The binder covered a largely apolar patch on the PTS EIIA type-2 domain of the putative frv operon regulatory protein from Escherichia coli: one face of a helix and the strands and loops beside it. Every structure and binding effect described here was computed, and none was measured.

Target sequence: RFFSAPGSFHYSNVRGESWQHITRQICAQLVAQHHITADEAQRIIAREGEGENLIVNRLAIPHCWSEQERRFRGFFITLAQPVEVNNEVINHVLIACAAADARHELKIFSYLASILCQHPAEIIAGLTGYEAFMELLHKG

Starting binder sequence: HKMSKKEKLEAILKILIAFLSDMPPSDEDEDILKYLKKLLKRVEAGEDVEEIIKEFKEEFEED

Predicted starting complex, target first:
């Protein structure tokens, strides 16, 4: 309901690949598949390049606000191997594109944040894909 | 690896503040941002975490 459910996304990152490059490739895939716009991708990439990365329990959450979309869109990506970002190790990426409706979208993010903070990092890091992620959200 | 209630509330508030700080401002969004920052200051000051959690849930999780 809150996220796109087209299935699990994967990125087969190579050892030594920078977070900036990983972010660009994930966004390019989502743009090519018409899940996000080029403008949304550019906003996400620019923010991740500024070094202000949102990371919760080994899940990185690159995000932007979209003025043209009315629904929250989340895309859950599993990385082939762990990546270090600002001294944090991540295993998954959740690309989050929020609608410009602060009260509604904050309820969604409040719920997401609450669930992520209630579970040990190894549970989050061990998620196998979108369906397991959604089960975690529904259980809690 | 297991977060205390205070640590969870701090993390949640910081996540929400980060998201809202990137949003194009409106008067209502700015008021929400100020409110969240005020809650975080109260948690950091050692106020009763259980009461702050109750206030937060009533404001943001009931709707």
């Amino acid at each position: 309901r809150f996220f796109s459910a087209p299935g699990s996304f994967h990125y087969s990152n190579v050892r030594g690949e920078s977070w900036q490059h990983i972010t660009r490739q994930i966004c390019a895939q989502l743009v090519a598949q018409h899940h996000i716009t080029a403008d949304e991708a550019q906003r996400i990439i620019a923010r991740e390049g500024e070094g202000e990365n949102l990371i919760v329990n080994r899940l990185a959450i690159p995000h932007c606000w979209s003025e043209q979309e009315r629904r929250f869109r989340g895309f859950f990506i599993t990385l082939a191997q762990p990546v270090e970002v600002n001294n944090e190790v991540i295993n998954h990426v959740l690309i989050a594109c929020a609608a410009a409706d602060a009260r509604h979208e904050l309820k969604i993010f409040s719920y997401l944040a609450s669930i992520l903070c209630q579970h040990p990092a190894e549970i989050i890091a061990g998620l196998t894909g979108y369906e397991a992620f959604m089960e975690l959200l529904h259980k809690g | 690896h297991k977060m205390s209630k205070k640590e969870k509330l701090e993390a949640i508030l910081k996540i929400l503040i980060a998201f809202l700080s990137d949003m194009p401002p409106s008067d209502e969004d700015e008021d929400i941002l100020k409110y969240l920052k005020k809650l975080l200051k109260r948690v950091e000051a050692g106020e009763d975490v259980e009461e702050i959690i109750k206030e937060f849930k009533e404001e943001f999780e009931e709707d």

This 63-residue, three-helix minibinder met the target mainly through helix 1 and the following loop. Each trial added several mutations to the working design, the best binder up to that point, so individual contributions could only be inferred.

## Trial 1

Together, p.Lys8Gln, p.Ala18Val and p.Ile32Met were predicted to be beneficial. Gln8 settled against target Cys117 and Gln118, which the lysine had only grazed, and Val18 reached target Leu54. Position 32 let go of target Leu106, but a snugger helix 1 may have outweighed that. All three mutations were carried forward.

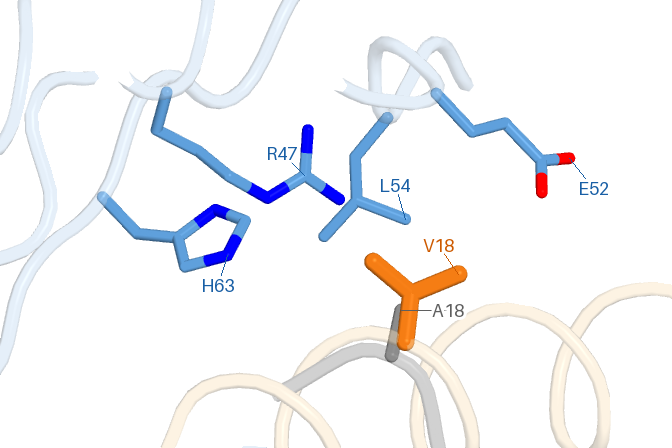
The p.Ala18Val site, with the old side chain gray, the new one orange, and target Arg47, Leu54 and His63 blue. Dashes in these pictures mark polar contacts in a single prediction; only those that persist from model to model count as bonds in the text.

## Trial 2

The set p.Phe19Asn, p.Pro24Leu and p.Glu28Gln was predicted to be strongly deleterious. Binder Phe19 had sat among target His63, Ala98, Glu105, Leu106 and Phe109, and binder Pro24 against target Trp65. The variant could not be placed reliably, though a small polar amide would plausibly suit that greasy hollow poorly.

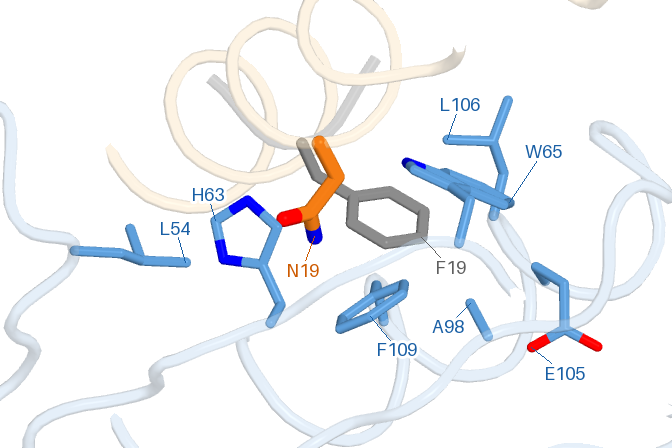
The p.Phe19Asn site with target His63, Leu106 and Phe109.

## Trial 3

Combining p.Gln8Phe, p.Ile12Tyr and p.Phe60Ser was predicted to be deleterious, with some doubt. Tyr12 hydrogen-bonded to target Ser110 but left Cys117, while Ser60 gave up the phenylalanine's packing against target Leu106 and Lys107. Binder Leu16 and Leu20 also lost apolar contacts, perhaps because the new rings displaced helix 1.

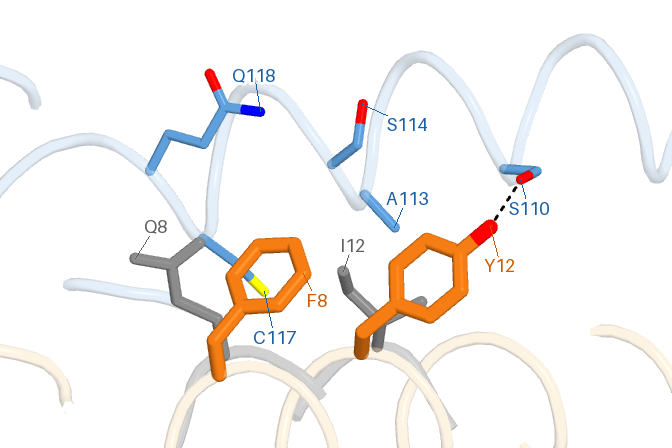
Mutations p.Ile12Tyr and p.Gln8Phe beside target Ser110, Ser114 and Cys117.

## Trial 4

The effect of p.Asp22Val, p.Asp29Trp and p.Phe60Leu was predicted to be neutral. Val22 stayed against target Arg47 and His63, without the aspartate's salt bridge and side-chain hydrogen bond. New contacts, including Trp29 against target Asp101 and Ala102, may have compensated. Leu60 kept the phenylalanine's partners.

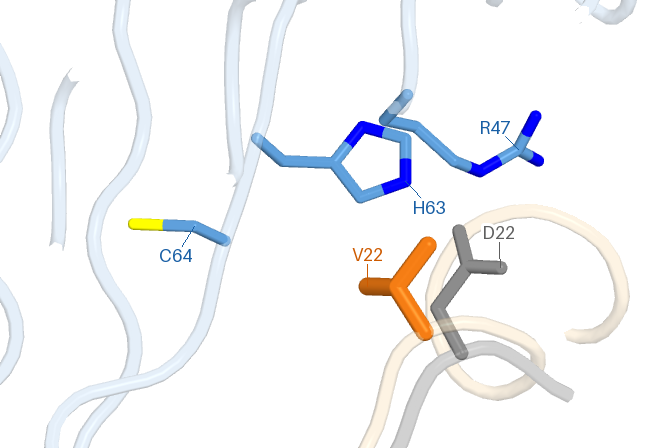
The p.Asp22Val site beside target Arg47 and His63.

## Trial 5

With p.Ala11Met, p.Ile12Ser and p.Phe19Val, the predicted effect was probably deleterious. Met11 reached target Val56 and Cys117, but Ser12 only skimmed the target helix, and Val19 retained just target Leu106 and Phe109. Shrinking two central side chains likely left the interface underfilled.

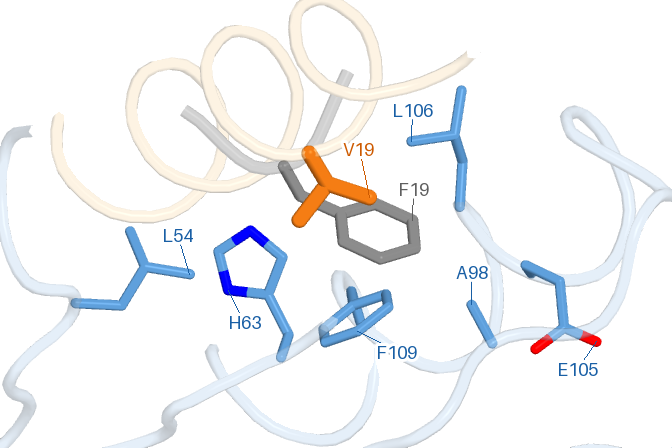
The p.Phe19Val site with target His63, Leu106 and Phe109.

## Trial 6

Introducing p.Met3Lys, p.Ala11Val and p.Phe19Trp was tentatively predicted to be deleterious. Trp19 found no new partners for its extra bulk. Lys3 traded packing against target Cys117 for a hydrogen bond to Asn57, and binder Ile12 also left that cysteine as Val11 reached it. No single cause stood out.

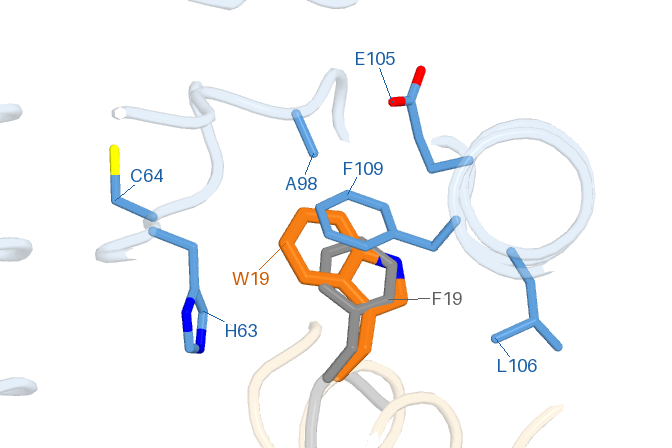
The p.Phe19Trp site among target His63, Ala98 and Phe109.

## Trial 7

The combination of p.Ile15Val, p.Phe19Ile and p.Phe60Lys was predicted to be neutral. Ile19 held target His63, Leu106 and Phe109 and added Leu54, suggesting that the hollow did not require an aromatic ring. Val15 lost target Val56 and Phe109, and Lys60 made no lasting contact.

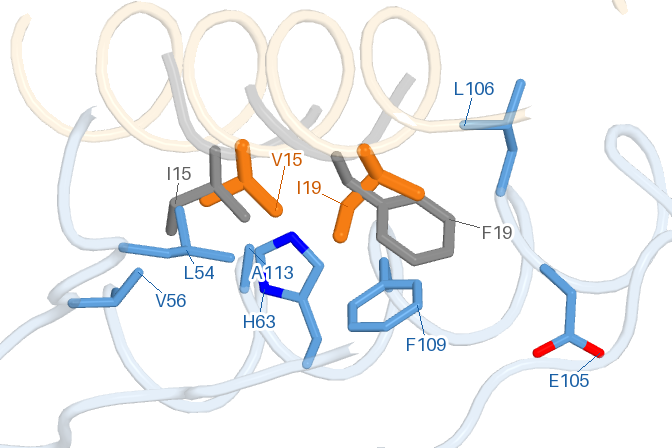
Mutations p.Phe19Ile and p.Ile15Val with target Leu54, Val56 and Phe109.

## Trial 8

Three tyrosines, p.Met3Tyr, p.Ala11Tyr and p.Glu28Tyr, were predicted to be deleterious. Each found partners on the target: Tyr3 hydrogen-bonded to Asn57, Tyr11 to the Ile55 backbone, and Tyr28 lay against Ala102 and Arg103. However, binder Gln8 and Ile12 lost target Cys117, so the rings may have crowded out better packing.

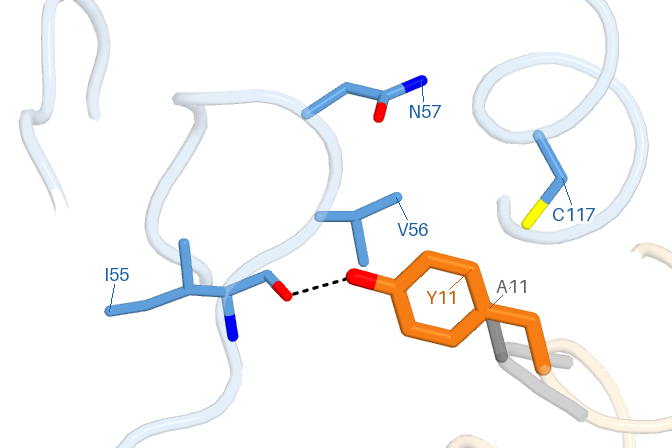
The p.Ala11Tyr site beside target Ile55, Val56 and Cys117.

## Trial 9

For p.Asp22Thr, p.Met23Leu and p.Asp63Gln, the predicted effect was deleterious. The aspartates had formed salt bridges with target Arg47 and Lys107, and the methionine had touched target Trp65 and Ala102. Losing those charge pairs may have mattered, but no trustworthy arrangement of the complex emerged to show it.

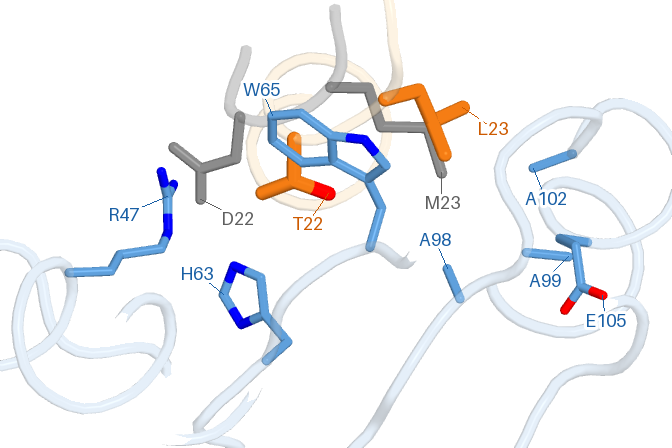
Mutations p.Met23Leu and p.Asp22Thr with target Arg47, His63 and Trp65.

## Trial 10

Making p.Ile12Tyr, p.Leu16Gln and p.Pro24Tyr was predicted to be deleterious. Tyr12 and Gln16 both hydrogen-bonded to target Ser110, but position 12 lost target Ser114 and Cys117, and position 16 lost target Phe109. Polar bonds apparently substituted poorly for apolar packing here. Tyr24 simply kept the proline's contact with target Trp65.

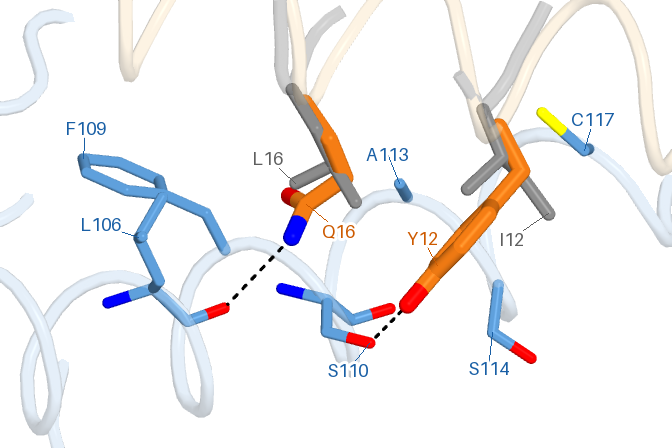
Mutations p.Ile12Tyr and p.Leu16Gln along target Phe109, Ser110 and Ala113.

## Trial 11

The set p.Phe19Ile, p.Met23Phe and p.Glu61Asp was predicted to be beneficial. Phe23 kept the methionine's contacts with target Trp65 and Ala102 and extended to Ala98, Ala100 and Glu105. Ile19 sat as in the neutral trial 7, and Asp61 merely brushed target Lys107, making the broad ring at 23 the likeliest contributor, although it was never tested alone. This became the working design.

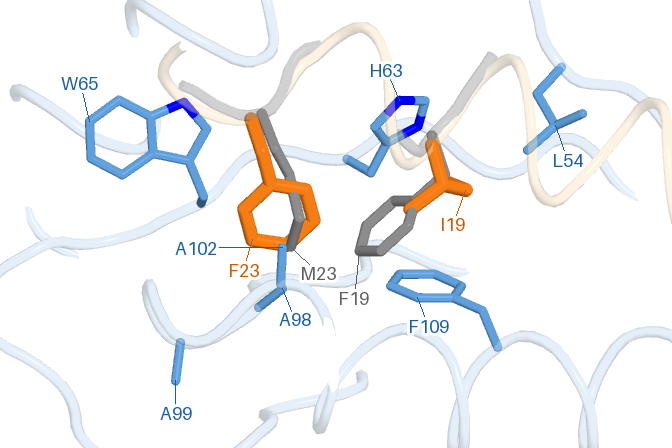
Mutations p.Met23Phe and p.Phe19Ile with target His63, Trp65 and Ala102.

## Trial 12

Together, p.His1Ser, p.Ile15Val and p.Leu16Tyr were predicted to be neutral. Ser1 gained a hydrogen bond to target Glu122. Tyr16 lost target Phe109, which Val15 picked up while leaving target Val56 and Ala113. The packing seemed redistributed without net gain.

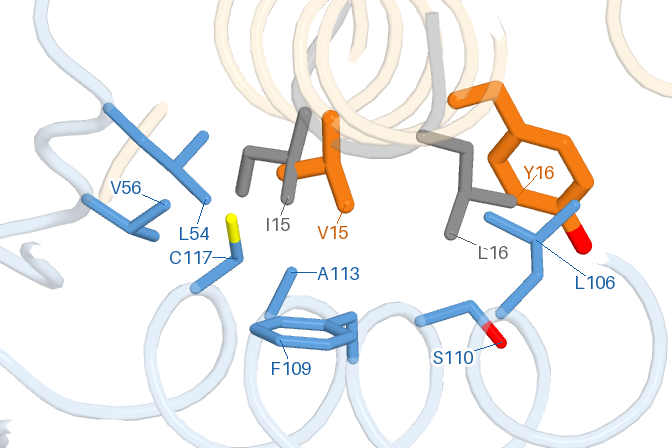
Mutations p.Ile15Val and p.Leu16Tyr near target Leu54, Leu106 and Phe109.

## Trial 13

The effect of p.Glu28Gly, p.Ile53Asp and p.Phe56Leu was predicted to be slightly beneficial. Binder Glu28 and Phe56 had only grazed target Arg103 and Ser110, respectively, and none of the new residues engaged the target consistently. The contacts did not explain the gain, but all three mutations joined the working design.

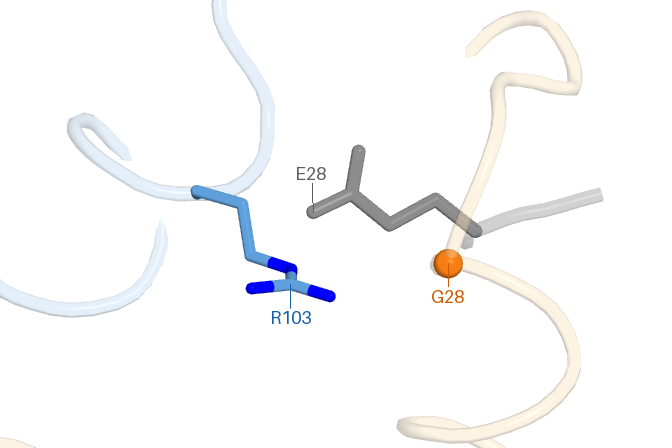
The p.Glu28Gly site near target Arg103.

## Trial 14

Adding p.His1Ser, p.Lys54Gln and p.Glu62Asp was predicted to be neutral. Ser1 made a backbone hydrogen bond with target Glu122, Asp62 formed a salt bridge with target Lys107, and Gln54 stayed off the interface. Such peripheral bonds compete with water, which may explain their small effect.

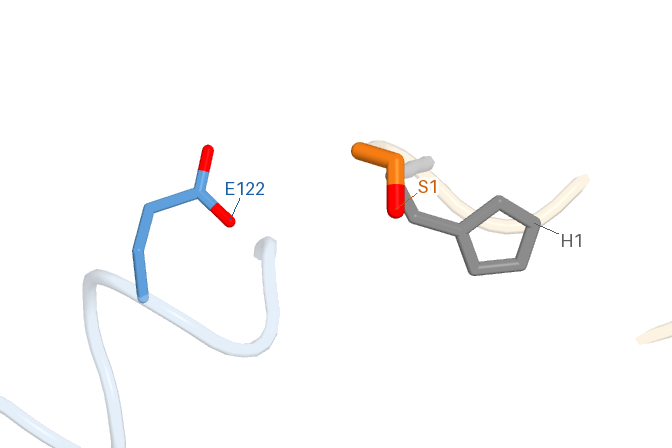
The p.His1Ser site beside target Glu122.

## Trial 15

With p.Ile15Val, p.Phe60Met and p.Glu62Asn, the prediction was again neutral. Val15 lost target Val56, Met60 retained only target Leu106, and Asn62 drew back from target Lys107. Binder Asp63 paired with that lysine instead, possibly offsetting the losses.

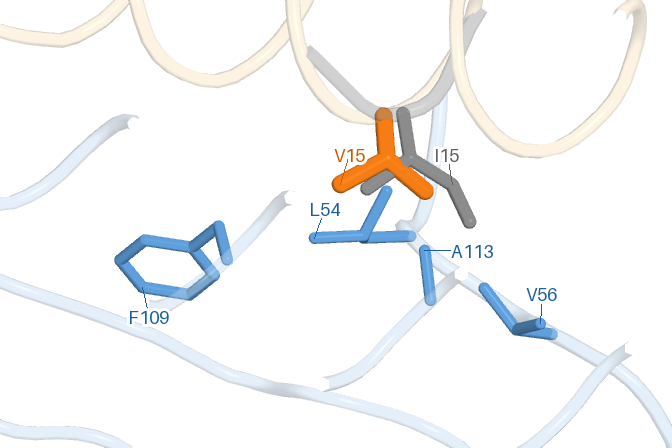
The p.Ile15Val site with target Leu54, Val56 and Ala113.

## Trial 16

The trio p.His1Ser, p.Ala11Ile and p.Ile15Val was predicted to be neutral. Val15 again fell short of target Val56, but Ile11 reached both that residue and target Cys117, so one helical turn perhaps covered for the next. Ser1 had no stable partner.

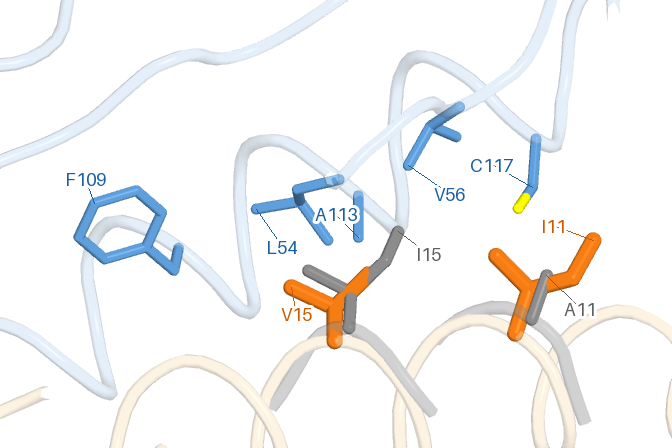
Mutations p.Ile15Val and p.Ala11Ile beside target Val56 and Cys117.

## Trial 17

Combining p.Lys2Ile, p.Phe60Lys and p.Glu62Asn was predicted to be strongly deleterious. Ile2 touched target Pro120, but Lys60 exchanged the ring's packing against target Leu106, Lys107 and Ser110 for a hydrogen bond to the serine. Asn62 left target Lys107, and binder Ile12 and Leu16 lost central contacts. Lys60 and Asn62 had each appeared in neutral trials, so the damage may have depended on their combination or the surrounding sequence.

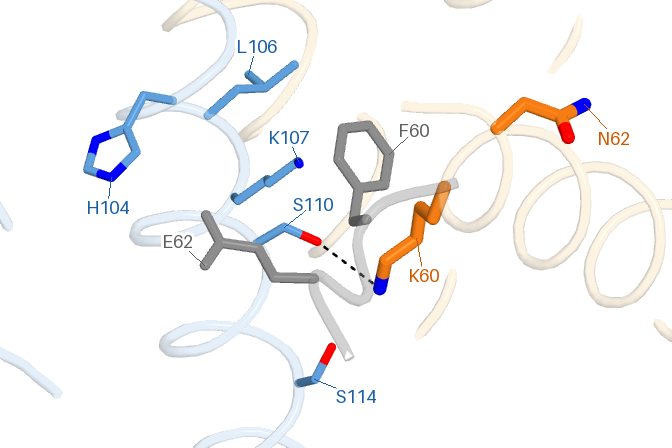
Mutations p.Phe60Lys and p.Glu62Asn near target Leu106, Lys107 and Ser110.

## What the predictions favored

The best design came from trial 13 and carried the mutations of trials 1, 11 and 13. It was predicted to be far better than the starting binder, with moderate confidence in its modelled interface.

Final binder sequence: HKMSKKEQLEAILKILIVILSDFPPSDGDEDMLKYLKKLLKRVEAGEDVEEIDKELKEEFDED

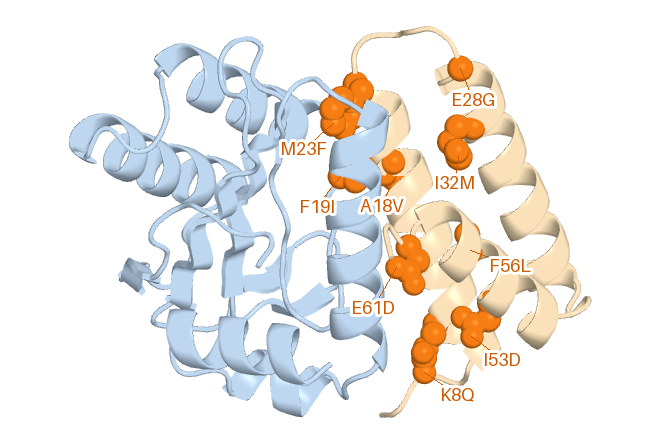
The final complex, with the target pale blue, the binder pale orange and side chains that differ from the start as orange spheres.

The predictions favored an aliphatic stripe on binder helix 1, formed by Ile12, Ile15, Leu16, Ile19 and Leu20, over target Leu54, Val56, Leu106, Phe109 and Ala113. Valine was tolerated at 15 and tyrosine at 16, while 19 accepted isoleucine or phenylalanine. Around the stripe, the best design placed Gln8 against target Cys117 and Gln118, Phe23 beside target Trp65, Asp22 opposite target Arg47, and Phe60 over target Leu106, although Asp22 and Phe60 were sometimes replaceable.

Because mutations came in groups, the warnings were less certain. The predictions disfavored sets with tyrosine or serine at binder position 12, glutamine at 16, or asparagine, valine or tryptophan at 19, and they gave little reward for extra hydrogen bonds gained at the expense of apolar packing.